# Mutations at the interface of a minibinder with chorismate mutase

The binder covered a surface of chorismate mutase from Alphaproteobacteria in which helices and loops presented a mixture of hydrophobic and charged side chains. It was a 73-residue minibinder that met this surface with two helices. The structures described here, and every gain, loss or lack of change in binding, were computational estimates rather than measurements.

Target sequence: MSNVAKNCDTIGQVRAEIDRMDDLILPLMAERAGYVAQAPKFKKIIDDVVVPVRIDEIAHRMRAEAEQYGMNGGLAENIWRALIAEHIKFEQGVFRKMYDGDKNREKDT

Starting binder sequence: SLEELEEEEEDIEAGIRFADEQIRIVEDRLAAAEADPEVSPAVIANKKSTLDYLYDWRDDLRRRLKRVQEKLQ

A model of the two together, with the target as the first chain:
């Protein structure tokens, strides 16, 4: 499958192709979020959710690799930094639930 | 039941102790980061944001504790 966008003749065709791409991307994003949600069980300090070296490694790699797909590197870096920022918030929530959310697990007798 | 409320109170109190310890650790890390000229402003900002999250978490636990304790009166 080519990563080159098809030529479209109408805005309706453009929107249909974007919708199609979003349908492909969303399951991948869901899987990625699932792995993010597993990270807190390996962390004892919530500050460790934010790993600046790792954030930079991911963002810089996306920037560098984007060019081979015809994508602007700066666009790719900005998108991945925003994605990671949202996932930090999500991961902090998962961490918190481990330490106050376990209160939903009542002992049954 | 009274027993369920007492267990909830204990769980919330444990959560507050945990959050307090997290706050202490991150406050110490922030102070060390602020004193280190090699540490980027982004790292400092992230630690401040994490502390804000922790303060909000502890405040929520304290409100929940007050409500449970009122029910136990």

Each variant carried one mutation in the binder and was compared with the running best, which at first was the starting design.

## The second helix and the target's aspartate pair

Once Asn46Tyr was made, the binder was predicted to grip the target more tightly than the starting design did. Asparagine at this second-helix position had reached only target Val50, whereas tyrosine also lay against Ile55 and Ile88. The larger ring probably helped by covering more of this hydrophobic patch. The variant became the running best.

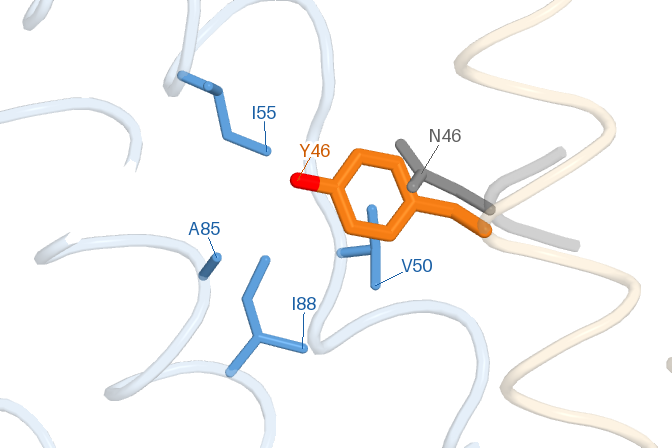
Asn46Tyr, with the old side chain in gray, the new one in orange, and target Val50, Ile55, Ala85 and Ile88 in blue. Dashes in these pictures mark polar contacts in a single prediction; the text goes by what most predictions agree on, which may be fewer bonds.

When Tyr53Phe was applied, predicted binding stayed about flat. Further along the same helix, phenylalanine kept the contacts with target Ile46, Gln92 and Arg96 but lost the hydrogen bond to the Gln92 backbone. The hydroxyl therefore seemed to contribute little. The running best kept its tyrosine.

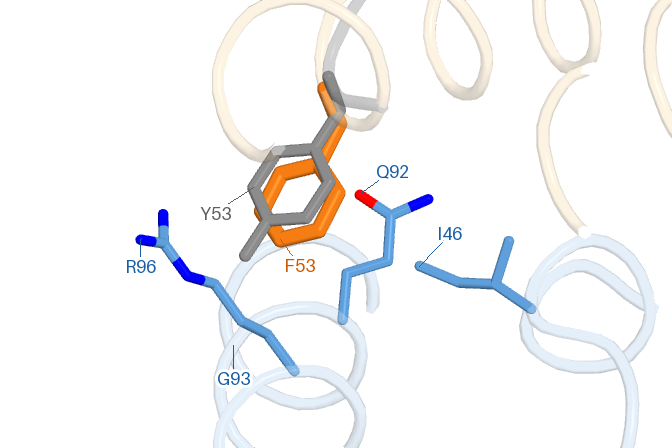
Tyr53Phe with target Ile46, Gln92, Gly93 and Arg96.

In silico, Arg29Gln lowered affinity sharply and was discarded. This first-helix arginine had rested on target Ile45 and formed salt bridges with Asp47 and Asp48. The variant could not be placed reliably on the target, so its contacts were unknown, but a shorter, neutral side chain could not have supplied those charge pairs.

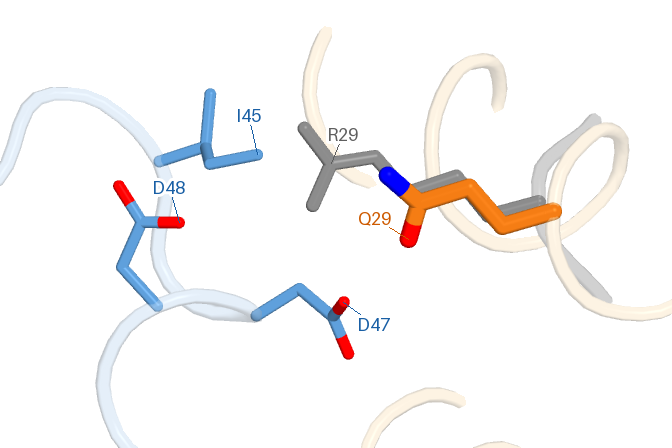
Arg29Gln with target Ile45, Asp47 and Asp48.

## Contacts along both helices

With Gly15His in place, the binder was expected to hold the target far more loosely than the running best did. Glycine in the first helix had only grazed target Tyr99, while histidine pressed against both Tyr99 and Lys103. Elsewhere, however, binder Asp11, Gln22 and Leu61 lost contact with target Gly101, Phe95 and Asp100, respectively. The added bulk may have wedged the surfaces apart, and glycine was retained.

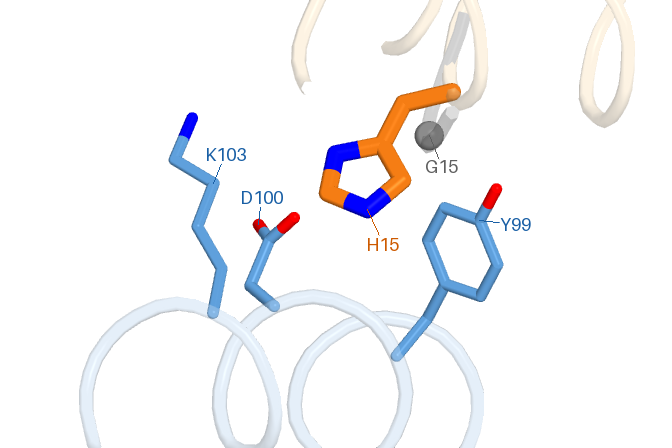
Gly15His with target Tyr99, Asp100 and Lys103.

When Tyr46Ala was applied, computed binding fell steeply. Alanine still touched target Val50 but could not reach Ile55 or Ile88, and new contacts from binder Thr50 to target Ile46 and Asp47 did not make up the loss. Together with the result for asparagine, this suggested that the patch needed a large side chain. Tyrosine stayed.

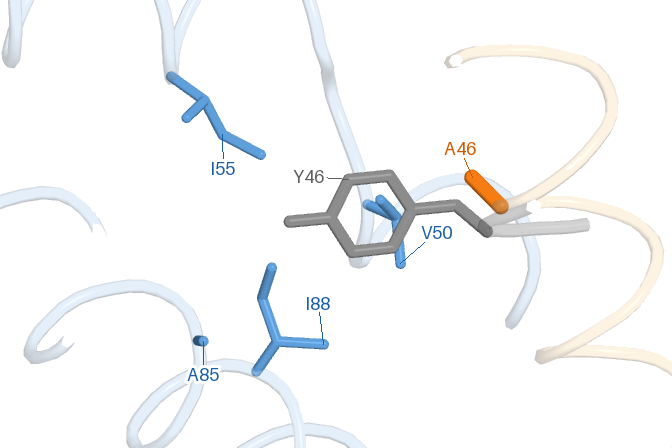
Tyr46Ala with target Val50, Ile55, Ala85 and Ile88.

In silico, Asp11Glu left affinity essentially unaltered. Aspartate in the first helix had lain against target Gly101 and Lys103, and the longer glutamate instead reached Arg105 and formed a salt bridge with it. One set of contacts apparently substituted for the other, and the mutation was not carried forward.

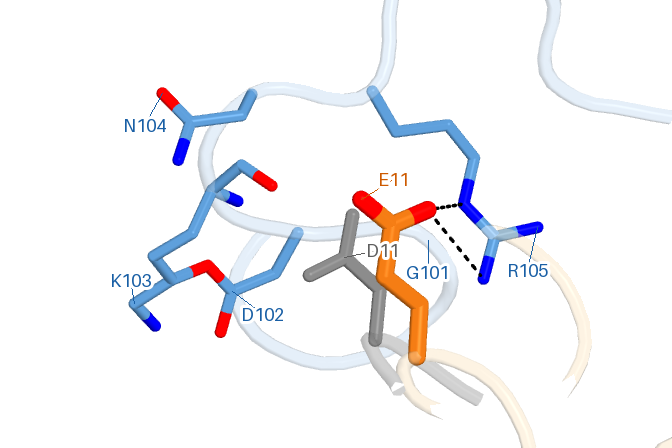
Asp11Glu with the target segment from Gly101 to Arg105.

Once Gln22Asn was made, the modelled grip was much looser than that of the running best. Glutamine in the first helix had hydrogen-bonded to the backbone of target Lys44 and Ile46 while touching Phe95. Asparagine, shorter by one methylene, kept the bond to Ile46 and met Ile45, but lost Lys44 and Phe95. Binder Arg29 also left target Ile45, and binder Trp57 left Phe95. The amide seemed to need the full reach of glutamine, which was kept.

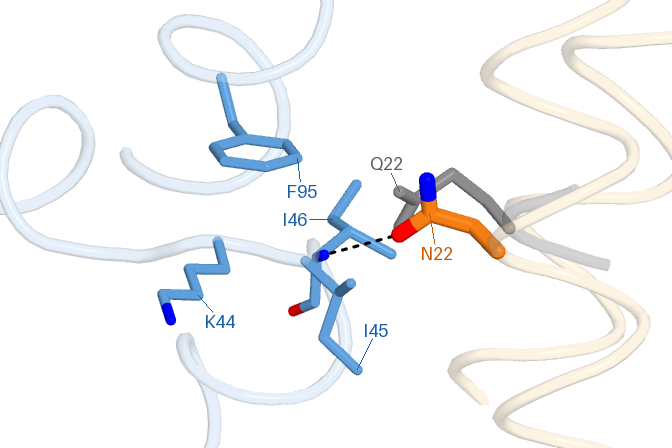
Gln22Asn with target Lys44, Ile45, Ile46 and Phe95.

## The site beside target Gln92 and Arg96

When Tyr53Val was applied, predicted binding dropped a long way. Valine made only glancing contact with target Ile46, Gln92 and Arg96, against which tyrosine had sat closely. Binder Trp57 also lost target Phe95 and Asp100, and binder Leu61 lost Asp100. Hydrophobic character alone was apparently insufficient when the side chain was too short to fill the site, and the variant was dropped.

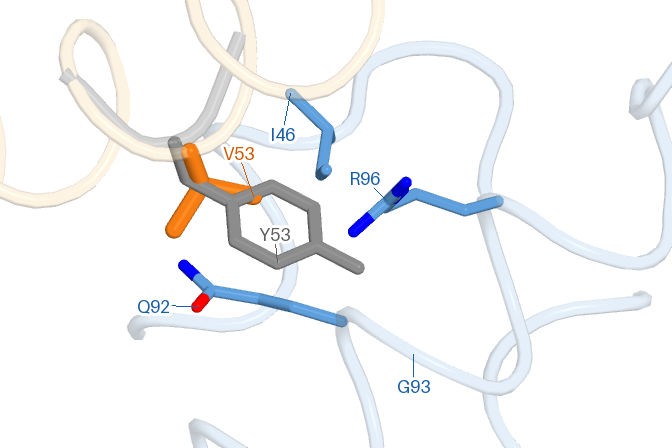
Tyr53Val with target Ile46, Gln92, Gly93 and Arg96.

In silico, Tyr53Arg lowered affinity. Arginine reached target Lys89 and hydrogen-bonded to Gln92, but it gave up Ile46 and brought a positive charge near Arg96. The salt bridge between binder Asp60 and target Arg96 disappeared, as did the contact between binder Trp57 and target Phe95. Lost packing and charge repulsion plausibly both contributed, and tyrosine remained.

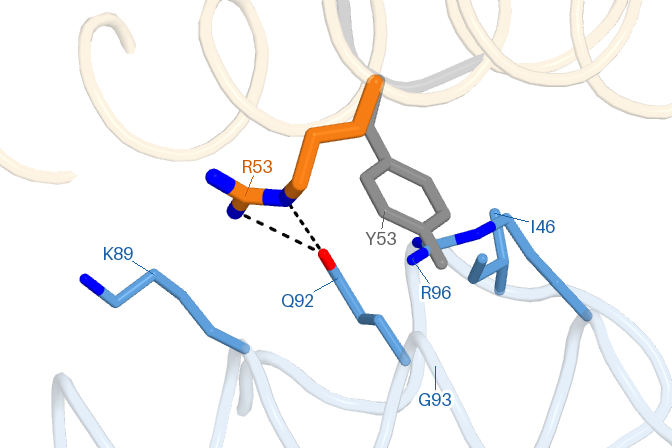
Tyr53Arg with target Ile46, Lys89, Gln92, Gly93 and Arg96.

With Tyr53Lys in place, the binder was predicted to grip more loosely than the running best did. Lysine merely brushed target Arg96 and kept none of the other tyrosine contacts. Binder Asp60 again lost its salt bridge, and binder Trp57 gained a hydrogen bond to target Asp100 but no longer lay against that residue or Phe95. The variant was set aside. Only phenylalanine had matched tyrosine here, which pointed to the aromatic ring as the useful feature.

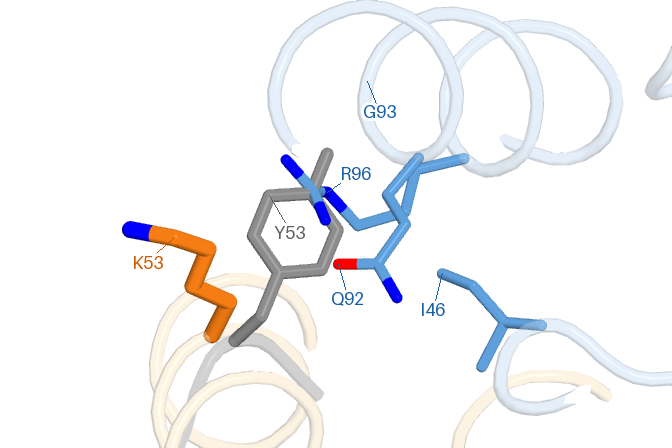
Tyr53Lys with target Ile46, Gln92, Gly93 and Arg96.

## The face of the first helix

When Glu8Leu was applied, computed binding stayed about level. Glutamate, near the start of the helix, had made no lasting contact with the target, and leucine only skimmed target Arg105. Exchanging the negative charge for a hydrophobic group seemed to offer little in this polar region, and the running best was unchanged.

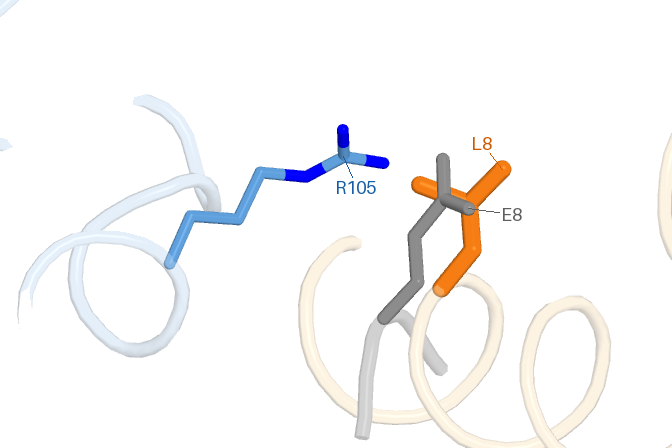
Glu8Leu with target Arg105.

In silico, Gln22Trp reduced affinity severely and was rejected. No dependable bound arrangement emerged, so the new contacts could not be read. A bulky indole was probably unable to fit where glutamine had bonded to the backbone of target Lys44 and Ile46. As with asparagine, the result suggested a site with strict geometric demands.

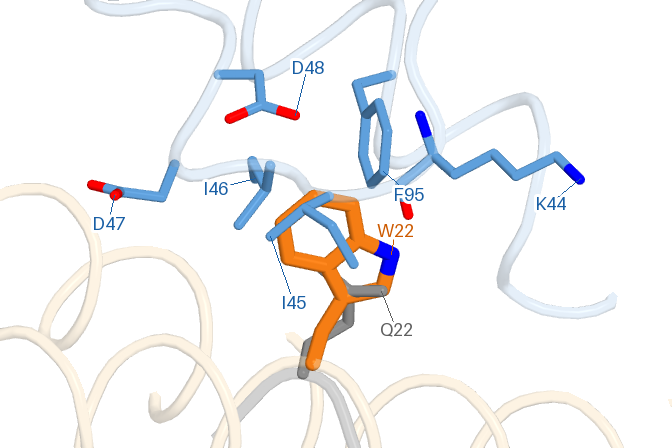
Gln22Trp laid onto the earlier design's pose, with target Lys44 to Asp48 and Phe95.

Once Glu8Arg was made, the binder was expected to hold the target more tightly than the running best did. Where glutamate had found no stable partner, arginine lay along target Asp102 and Asn104 and formed salt bridges with Asp102 and Asp108. Binder Ile12 also gained contact with target Asp102, and binder Trp57 hydrogen-bonded to Asp100, although binder Asp11 and Leu61 lost their contacts with target Gly101 and Asp100. Since leucine had been neutral, the benefit probably came from adding a positive charge rather than simply removing a negative one. This variant, which also carried Asn46Tyr, became the running best.

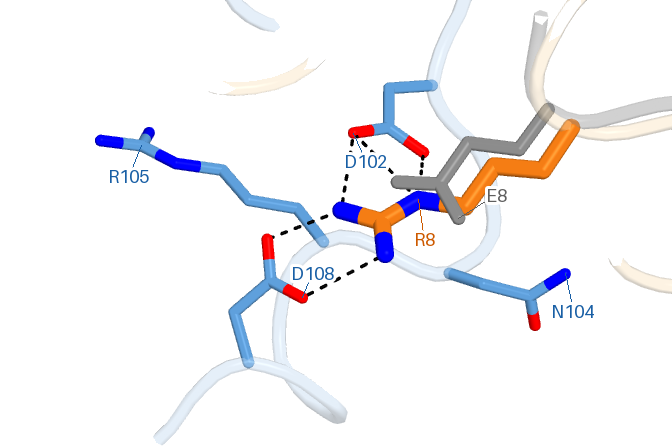
Glu8Arg with target Asp102, Asn104, Arg105 and Asp108.

When Ile12Val was applied, predicted binding hardly moved. Valine touched target Asp102 as isoleucine had, so the extra carbon appeared dispensable. The running best kept isoleucine.

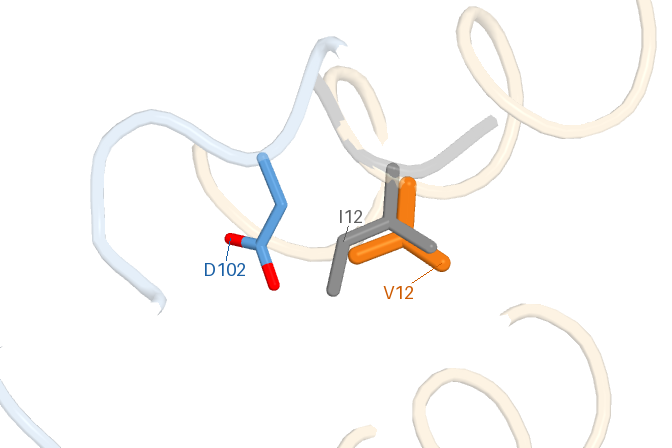
Ile12Val with target Asp102.

In silico, Phe18Leu weakened affinity. Phenylalanine had spanned target Phe95 and Tyr99, whereas leucine reached only Tyr99. The broad, flat ring was probably better suited to bridging these aromatic neighbors, and it was retained.

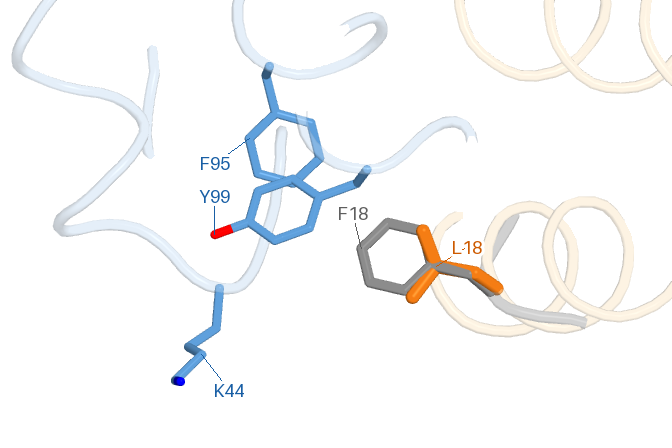
Phe18Leu with target Lys44, Phe95 and Tyr99.

With Arg8Tyr in place, the modelled grip was looser than that of the running best. Tyrosine contacted target Asn104, Lys107 and Asp108 and hydrogen-bonded to Asp108, but the salt bridges were gone. Binder Ile12 also left target Asp102, and binder Trp57 lost its hydrogen bond to Asp100. A neutral polar ring seemed an incomplete substitute for positive charge beside these aspartates, so arginine stayed.

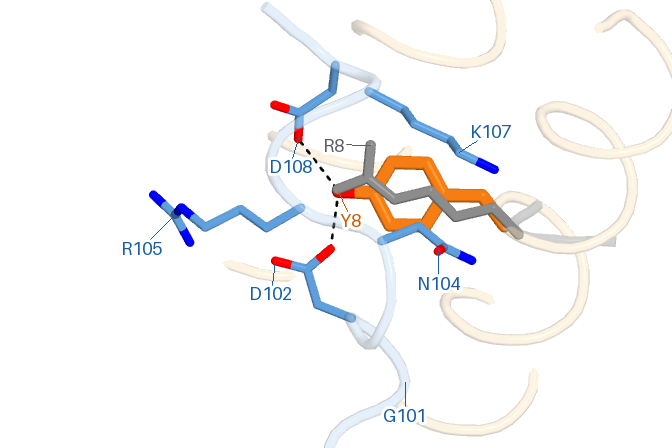
Arg8Tyr with target Asp102, Asn104, Lys107 and Asp108 among the residues drawn.

When Arg29Lys was applied, computed binding went down. Lysine touched target Asp47 but reproduced neither of the salt bridges to Asp47 and Asp48, and binder Val26 lost its contact with Asp47. Although lysine preserved the charge that glutamine had lacked, the aspartate pair apparently also needed the reach and forked guanidinium group of arginine. The mutation was not adopted.

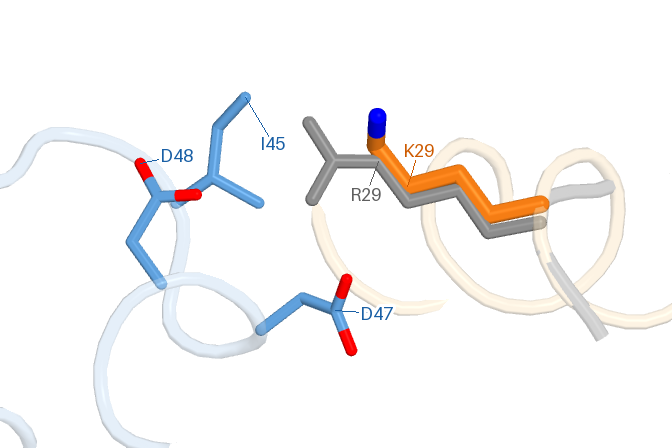
Arg29Lys with target Ile45, Asp47 and Asp48.

## The interface as a whole

The best design overall carried Glu8Arg and Asn46Tyr. It was predicted to bind far better than the starting design, and its interface was modelled with confidence.

Final binder sequence: SLEELEEREEDIEAGIRFADEQIRIVEDRLAAAEADPEVSPAVIAYKKSTLDYLYDWRDDLRRRLKRVQEKLQ

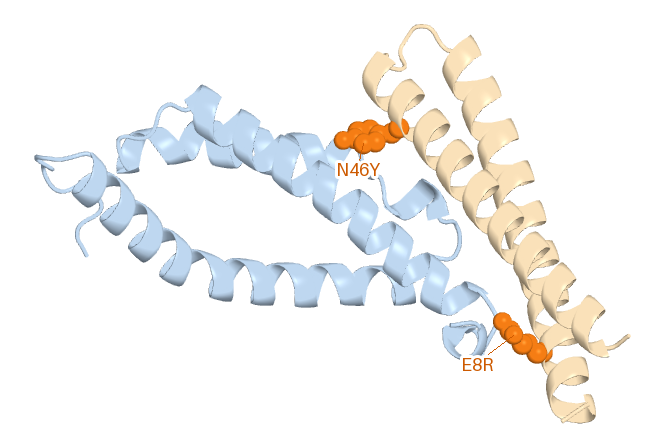
The whole final complex, with the target in pale blue, the binder in pale orange, and the side chains that differ from the start as orange spheres.

The predictions favored aromatic side chains on the hydrophobic parts of this target: tyrosine at binder position 46 over target Val50, Ile55 and Ile88; tyrosine or phenylalanine at 53 against target Ile46, Gln92 and Arg96; and phenylalanine at 18 across target Phe95 and Tyr99. Binder Trp57 also lay against target Phe95, Arg96, Tyr99 and Asp100, although it was never varied.

At the polar sites, they favored arginine at binder position 8 for target Asp102 and Asp108, arginine at 29 for target Asp47 and Asp48, and glutamine at 22 for the backbone of target Lys44 and Ile46. Binder positions 11 and 12 tolerated conservative changes.

The predictions argued against adding bulk at binder Gly15, placing smaller side chains at 18, 46 or 53, and introducing positive charge at 53 beside target Arg96. They also disfavored replacing Gln22 or Arg29 of the binder, even with their closest chemical relatives.